User: The target is outer membrane protein assembly factor BamD from Nitrospirota.

Target sequence: MFSLCLFLLLFGCGNPEAKSKELYGTAQFEEQQRNFKHARQLYEQIVKEYPNTETAKQAETRLRELEGK

Starting nanobody, numbered sequentially: QVQLVESGGGLVQPGGSLRLSCAASGSIFSSKNHGWYRQAPGKQRELVAHIFISGKALYADSVKGRFTISRDNAKNTVYLQMNSLKPEDTAVYYCNEVDVDDYGPGPWGYLGSGSWGQGTQVTVSS

Folding the sequences together gives this model.
């Protein structure tokens, strides 16, 4: 049985937390520009692609806060 | 303690250019994200440009094509090149440095946290 973390390291995995934080920052930037559709898409991307990060938890929370925007 | 010192502001005619500098100390500069914000009288501070460790830059729609954020890790300095300046660009411009490992409090989250400079005035007037 292979560890998911080892598998990601072996295939040139970047730092998932760092990549997810860049996406989060981009989403927040889009919110500032009132581009809420694109911001939601970026938060959804974080949750989908980086589910085991603190950033994903924050993105889920922010998605709930943005409902109706 | 992180210290950020902005410079390069001044009075300029519409259509002119300025280059702002932000000298940073007290941190590992190359491991941080940086941004420029501005605040006009009676208005809330707004994000102008942001640059990630990766080198990716983001710009507010109002400045795209006119402003360029960059940085020089050897000099621990962030720059904002401002071209085609308009009167509505008049504001105090603030440099911001954000630890990539922290999420700040409030609605700004990651981008709005971290350390700030004292600001430099940019005035665009004929």
């Amino acid at each position: 049985m292979f560890s998911l973390c080892l598998f990601l390291l072996l295939f040139g995995c970047g730092n998932p937390e760092a990549k997810s934080k860049e996406l989060y920052g981009t989403a927040q930037f889009e919110e500032q520009q009132r581009n809420f559709k694109h911001a939601r898409q970026l938060y959804e991307q974080i949750v989908k692609e980086y589910p085991n990060t603190e950033t994903a938890k924050q993105a889920e929370t922010r998605l709930r806060e943005l409902e109706g925007k | 303690q992180v210290q950020l010192v902005e410079s390069g502001g001044g009075l300029v005619q519409p259509g002119g250019s300025l280059r702002l500098s932000c000298a940073a100390s007290g941190s590992i500069f190359s491991s941080k994200n940086h941004g420029w914000y501005r605040q006009a009288p009676g208005k809330q501070r707004e994000l102008v440009a942001h640059i990630f460790i990766s080198g990716k830059a983001l710009y507010a729609d109002s400045v795209k094509g006119r402003f360029t954020i960059s940085r020089d890790n050897a000099k621990n300095t962030v720059y904002l090149q401002m071209n085609s300046l308009k009167p509505e660009d008049t504001a105090v411009y603030y440099c911001n440095e954000v630890d990539v490992d922290d999420y700040g409090p409030g609605p700004w989250g990651y981008l709005g946290s971290g350390s700030w400079g004292q600001g430099t005035q940019v005035t665009v007037s004929s």

Advisor: Every structure and binding effect described here is computed rather than measured.

User: The first step is p.Trp108Ser, in the nanobody's CDR3. What happens?

Advisor: The predicted effect is neutral, so the parent sequence stays. Tryptophan only grazes target Gln32 and serine makes no lasting contact, suggesting the large ring contributes little.

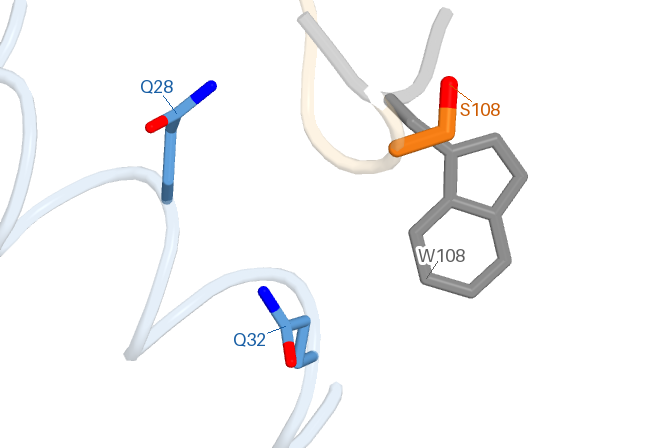
p.Trp108Ser near target Gln28 and Gln32, with the old side chain gray, the new one orange and target residues blue. Only one of the repeated predictions is pictured each time, with dashes for its possible hydrogen bonds; some don't hold up in repeat predictions, and the text doesn't count them.

User: What about p.Asn33Leu in CDR1, with p.Tyr103Ile, p.Trp108Arg and p.Tyr110Phe in CDR3?

Advisor: Their predicted effect is negative. Both tyrosines originally lie against target Tyr24, but the variant has no reliable pose, and no single substitution can be blamed.

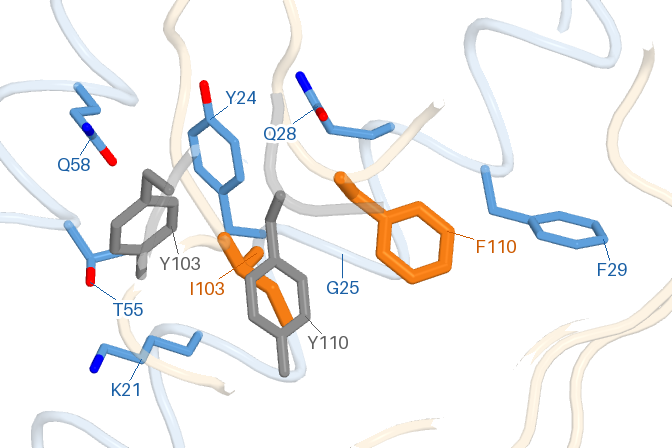
p.Tyr103Ile and p.Tyr110Phe laid onto the earlier pose, near target Lys21, Tyr24 and Gln28.

User: And p.Gly109Asn in CDR3?

Advisor: The prediction is essentially unchanged, and the parent sequence stays. Either residue merely brushes target Gln28, so the added amide finds no firm partner.

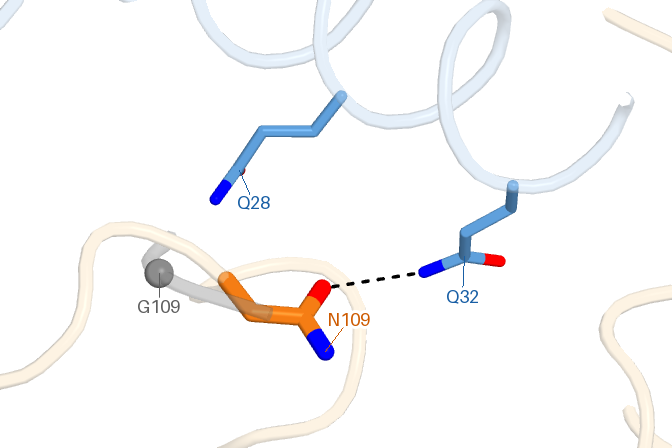
p.Gly109Asn beside target Gln28 and Gln32.

User: How does p.Tyr103Ile fare alone?

Advisor: The predicted effect is positive, making this the parent sequence. Isoleucine gives up tyrosine's hydrogen bond to target Thr55 but still rests against target Lys21, Tyr24 and Gln58. The nanobody's Pro107 and Leu111 gain backbone hydrogen bonds to target Gln32, so the smaller hydrophobic side chain may let CDR3 settle better.

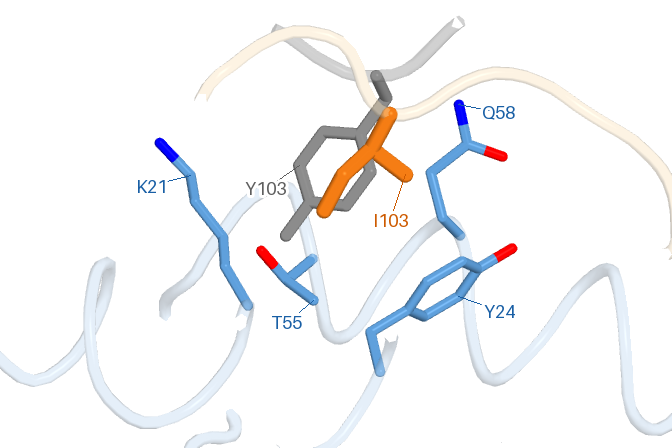
p.Tyr103Ile among target Lys21, Tyr24, Thr55 and Gln58.

User: Next come p.Phe52Val and p.Leu58Phe in CDR2, with p.Ile103Pro and p.Leu111Arg in CDR3.

Advisor: The predicted effect is strongly negative. All four original residues nestle against the target helix running through Lys21 to Phe29. Reshaping them together leaves no dependable pose and no identifiable culprit.

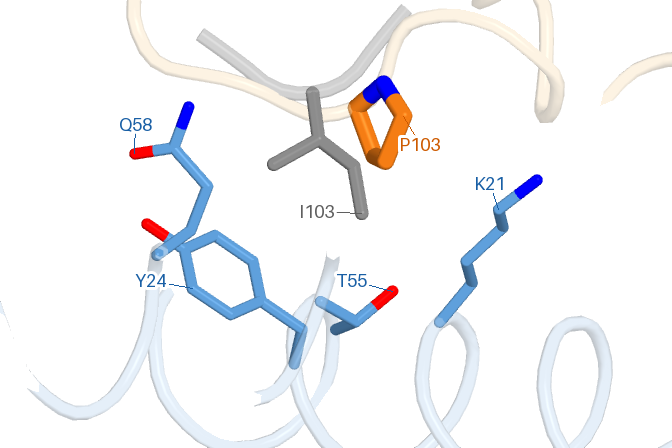
p.Ile103Pro laid onto the earlier pose, near target Lys21, Tyr24, Thr55 and Gln58.

User: What does p.Tyr110Gln do?

Advisor: It has a large negative predicted effect. Tyrosine covers target Tyr24 and Gly25, and its backbone hydrogen-bonds to target Gln28, which glutamine only skims. The nanobody's Ile103 also leaves target Tyr24, suggesting the ring supports neighboring packing in this parent sequence.

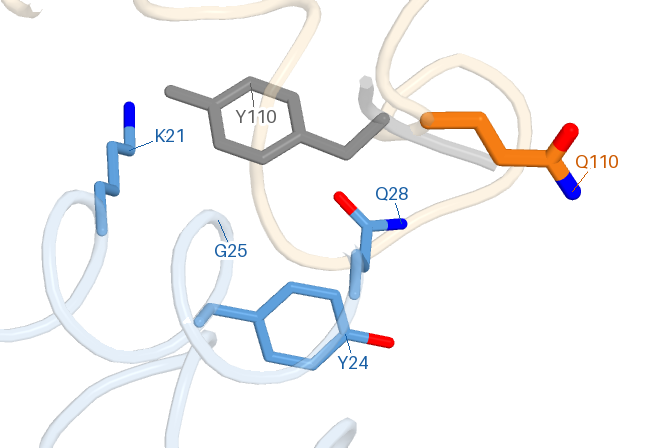
p.Tyr110Gln near target Lys21, Tyr24, Gly25 and Gln28.

User: And p.Lys56Tyr in CDR2?

Advisor: Here the predicted effect is sharply negative. Both residues lie against target Glu22, but the nanobody's Leu47 and Leu111 lose contacts with target Gln32. Removing a positive charge beside glutamate may contribute, although no salt bridge is modelled there.

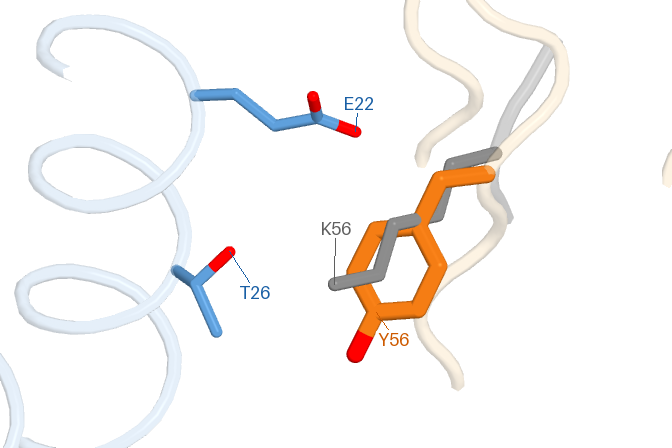
p.Lys56Tyr beside target Glu22 and Thr26.

User: Suppose p.Leu58Asn comes with p.Gly104Val, p.Trp108Glu and p.Leu111Glu in CDR3.

Advisor: That is strongly negative in the prediction, with no trustworthy pose. Both leucines normally touch target Phe29, whose ring probably suits polar replacements poorly, though this step cannot separate the substitutions.

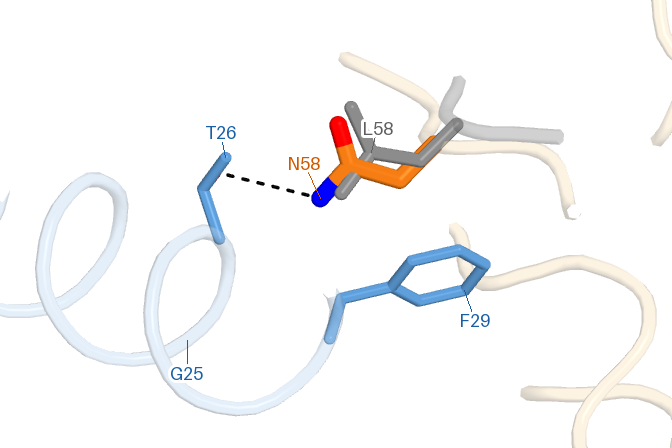
p.Leu58Asn near target Gly25, Thr26 and Phe29.

User: What of p.His50Arg and p.Tyr59Arg in CDR2, plus p.Gly106Asn and p.Leu111Ser in CDR3?

Advisor: A large negative effect is predicted, and the pose becomes uncertain. In the parent sequence, His50 and Leu111 press on target Phe29, while Gly106's backbone hydrogen-bonds to target Gln28. Disturbing either site could matter.

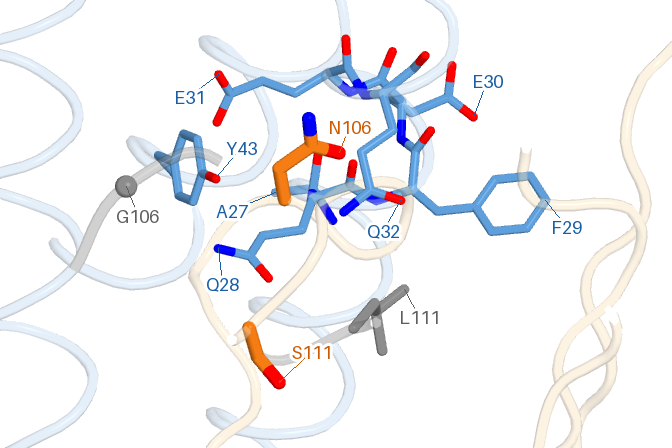
p.Leu111Ser and p.Gly106Asn laid onto the earlier pose, near target Gln28, Phe29 and Gln32.

User: How about p.Pro105Ala in CDR3?

Advisor: Its predicted effect is strongly negative. Proline only grazes target Gln58, and alanine loses that touch, which hardly explains the size. The nanobody's Gly106 also loses its hydrogen bond to target Gln28, so proline's rigidity may hold the loop in shape.

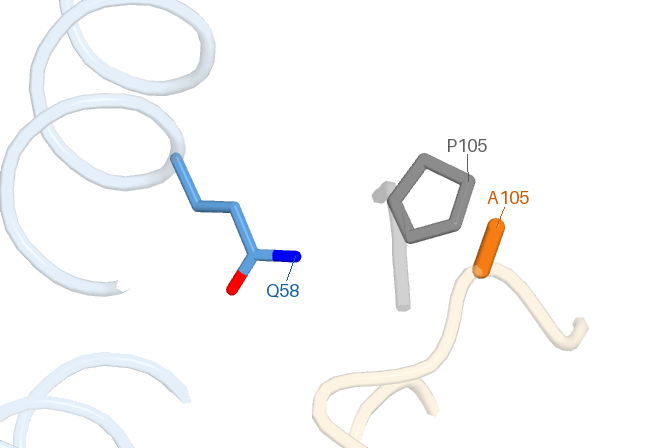
p.Pro105Ala near target Gln58.

User: And p.Leu111Thr?

Advisor: The predicted effect is heavily negative. Leucine sits on target Gly25 and Phe29, with backbone hydrogen bonds to target Gln28 and Gln32; threonine holds none of these. The nanobody's His50 and Phe52 lose packing too. Glycine leaves a hollow on a helix, which the shorter, more polar threonine probably cannot fill.

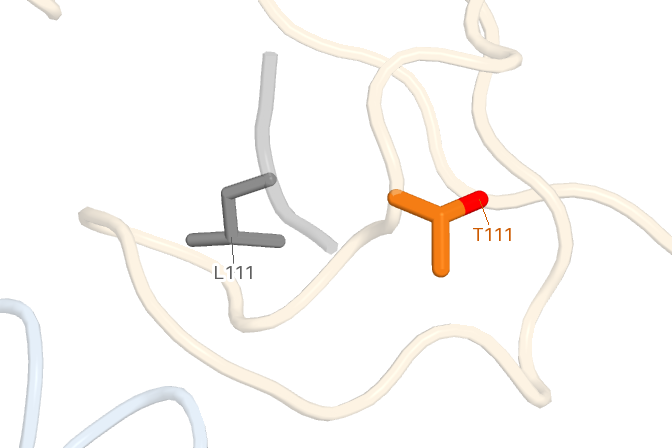
p.Leu111Thr, with the old binder laid onto the new pose and no target residue close enough to draw.

User: What follows from p.Leu58Asp, p.Tyr59Leu, p.Pro107Arg and p.Leu111Gln?

Advisor: Together they have a large negative predicted effect. Aspartate keeps leucine's contacts and adds a hydrogen bond to target Thr26, but the nanobody's Arg107 and Gln111 make no lasting contact. Losing Leu111 fits the preceding step, without being isolated here.

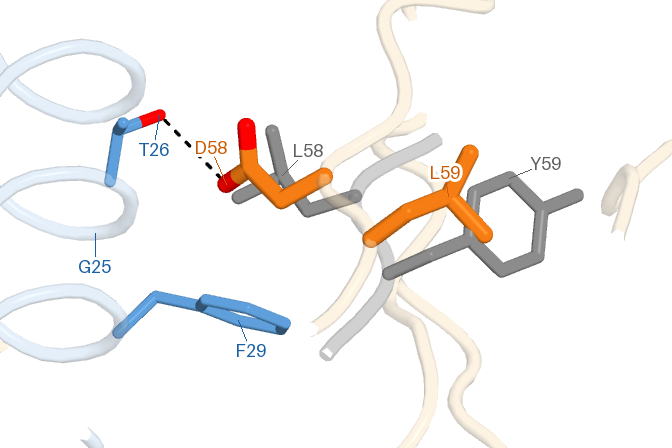
p.Leu58Asp and p.Tyr59Leu near target Gly25, Thr26 and Phe29.

User: What about p.Asp101Tyr in CDR3?

Advisor: The prediction is strongly negative. Aspartate's salt bridge with target Lys21 gives way to a backbone hydrogen bond and packing against target Ala18. Nanobody contacts with target Tyr24, Phe29 and Gln32 are lost, so the bulky ring may shift the fit as well as removing a charge.

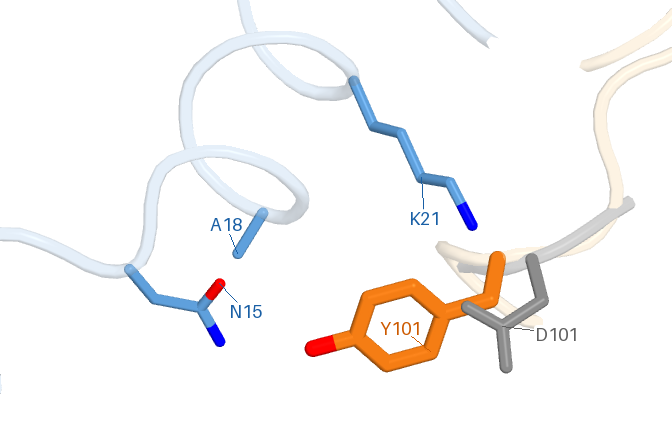
p.Asp101Tyr near target Asn15, Ala18 and Lys21.

User: And p.Tyr59Gln?

Advisor: A positive effect is predicted, and this becomes the parent sequence. Tyrosine brushes target Phe29 and Gln33, glutamine only Phe29. The nanobody's framework Asp61 gains a hydrogen bond to Asn35 in a target loop, so the benefit may be indirect.

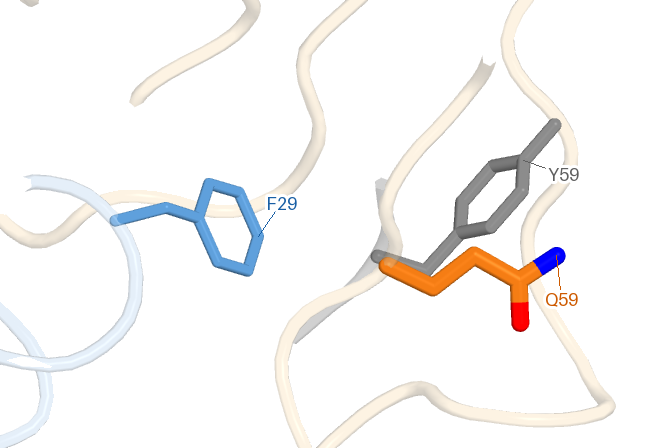
p.Tyr59Gln beside target Phe29.

User: What happens with p.Asn33Ile, p.Asp102Asn, p.Trp108Arg and p.Tyr110Gln together?

Advisor: The predicted effect is positive, and all four enter the parent sequence. Of the new residues, only Gln110 even grazes the target, at Gln28. The old aromatic packing goes, as does the nanobody's Asp101 salt bridge. In exchange, its Ile53 and Ser54 gain backbone hydrogen bonds to target Glu22, and Lys56 hydrogen-bonds to target Thr26.

CDR2 apparently seats better, but no one substitution earns the credit. Since p.Tyr110Gln was strongly negative alone, its effect seems to depend on context.

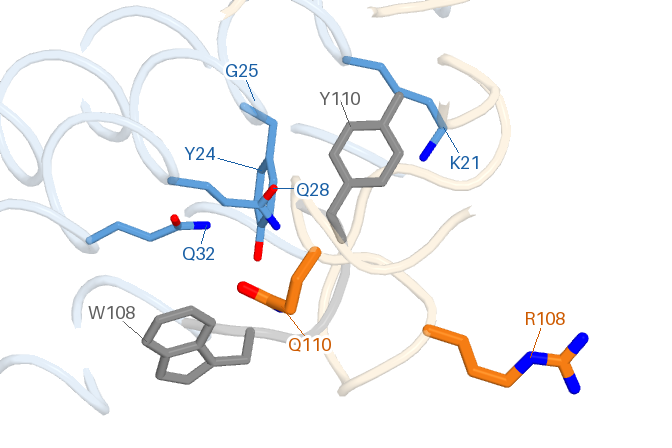
p.Tyr110Gln and p.Trp108Arg near target Tyr24, Gly25, Gln28 and Gln32.

User: How does p.Ser54His in CDR2 compare?

Advisor: It is neutral in the prediction, so the parent sequence stays. Serine hydrogen-bonds to target Glu22, whereas histidine scarcely reaches it, suggesting those bonds are individually dispensable.

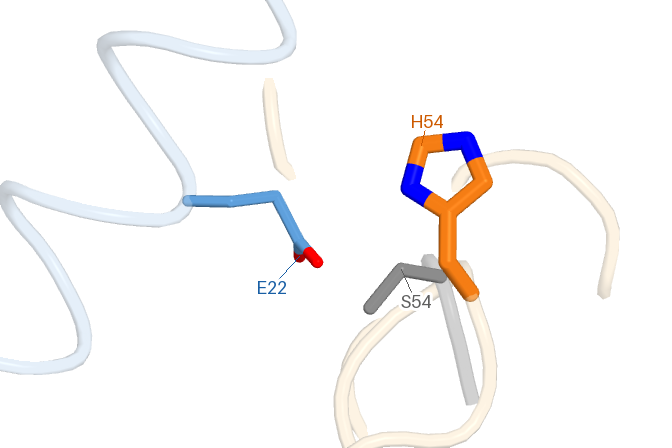
p.Ser54His beside target Glu22.

User: And p.Leu58Ala?

Advisor: The predicted effect is strongly negative. Leucine spans target Thr26 and Phe29, but alanine reaches only Phe29, and the nanobody's Lys56 loses its hydrogen bond to Thr26. A methyl group seems too short for this surface.

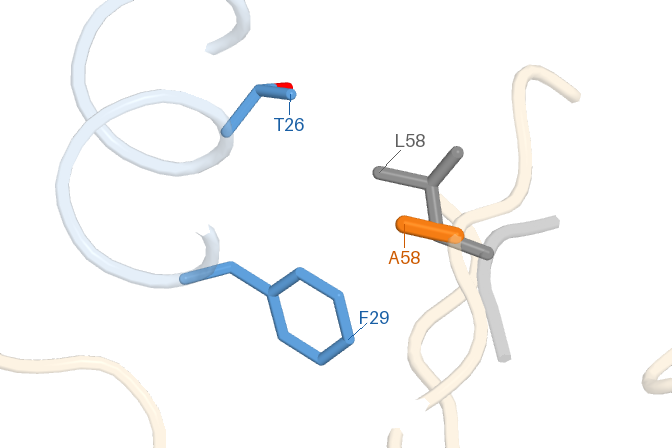
p.Leu58Ala near target Thr26 and Phe29.

User: What does p.Phe52Leu do?

Advisor: It brings a large negative predicted effect. Phenylalanine lies across target Glu22, Gly25 and Thr26, while leucine retains only Glu22. The nanobody's Lys56 and Leu111 lose contacts too. A flat ring probably covers the helix at glycine better than a branched chain.

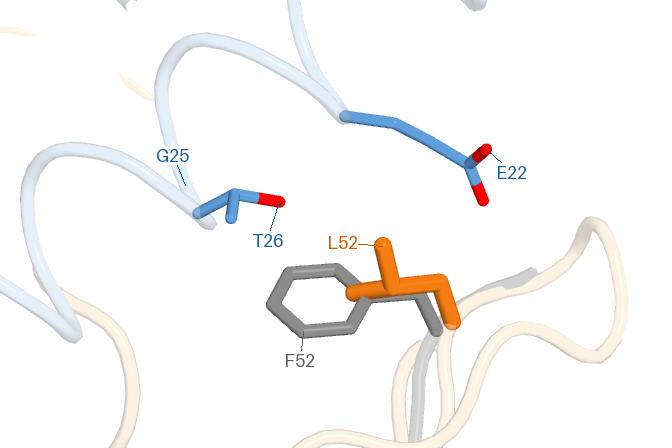
p.Phe52Leu against target Glu22, Gly25 and Thr26.

User: Which design is best overall, and what does this target want?

Advisor: The best carries p.Asn33Ile, p.Tyr59Gln, p.Asp102Asn, p.Tyr103Ile, p.Trp108Arg and p.Tyr110Gln. Its predicted effect relative to the start is strongly positive, with a confidently modelled interface.

Final sequence: QVQLVESGGGLVQPGGSLRLSCAASGSIFSSKIHGWYRQAPGKQRELVAHIFISGKALQADSVKGRFTISRDNAKNTVYLQMNSLKPEDTAVYYCNEVDVDNIGPGPRGQLGSGSWGQGTQVTVSS

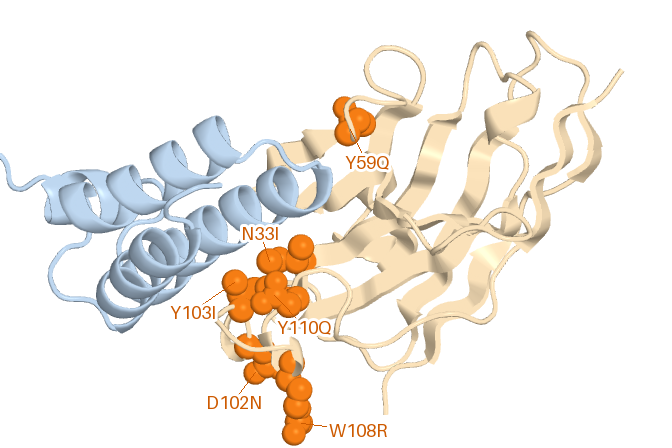
The final complex, with the target pale blue, the binder pale orange and side chains differing from the start as orange spheres.

The predictions favor hydrophobic coverage of the target helix around Gly25, Thr26 and Phe29. On the nanobody, that means an aromatic ring at 52 and leucines at 58 and 111, with Leu47 and His50 also meeting target Phe29. Isoleucine is preferred to tyrosine at 103, against target Lys21 and Tyr24.

Around this core, they favor hydrogen bonds from CDR2 to target Glu22 and Thr26, from the CDR3 backbone to target Gln28 and Gln32, and from nanobody Asp61 to target Gln33 and Asn35. Nanobody positions 54, 108 and 109 tolerate some change, glutamine suits 59, and 110 depends on context. The predictions argue against shrinking the nanobody's Phe52 or Leu58, making Leu111 polar, replacing Pro105 with alanine, or placing tyrosine at 56 or 101.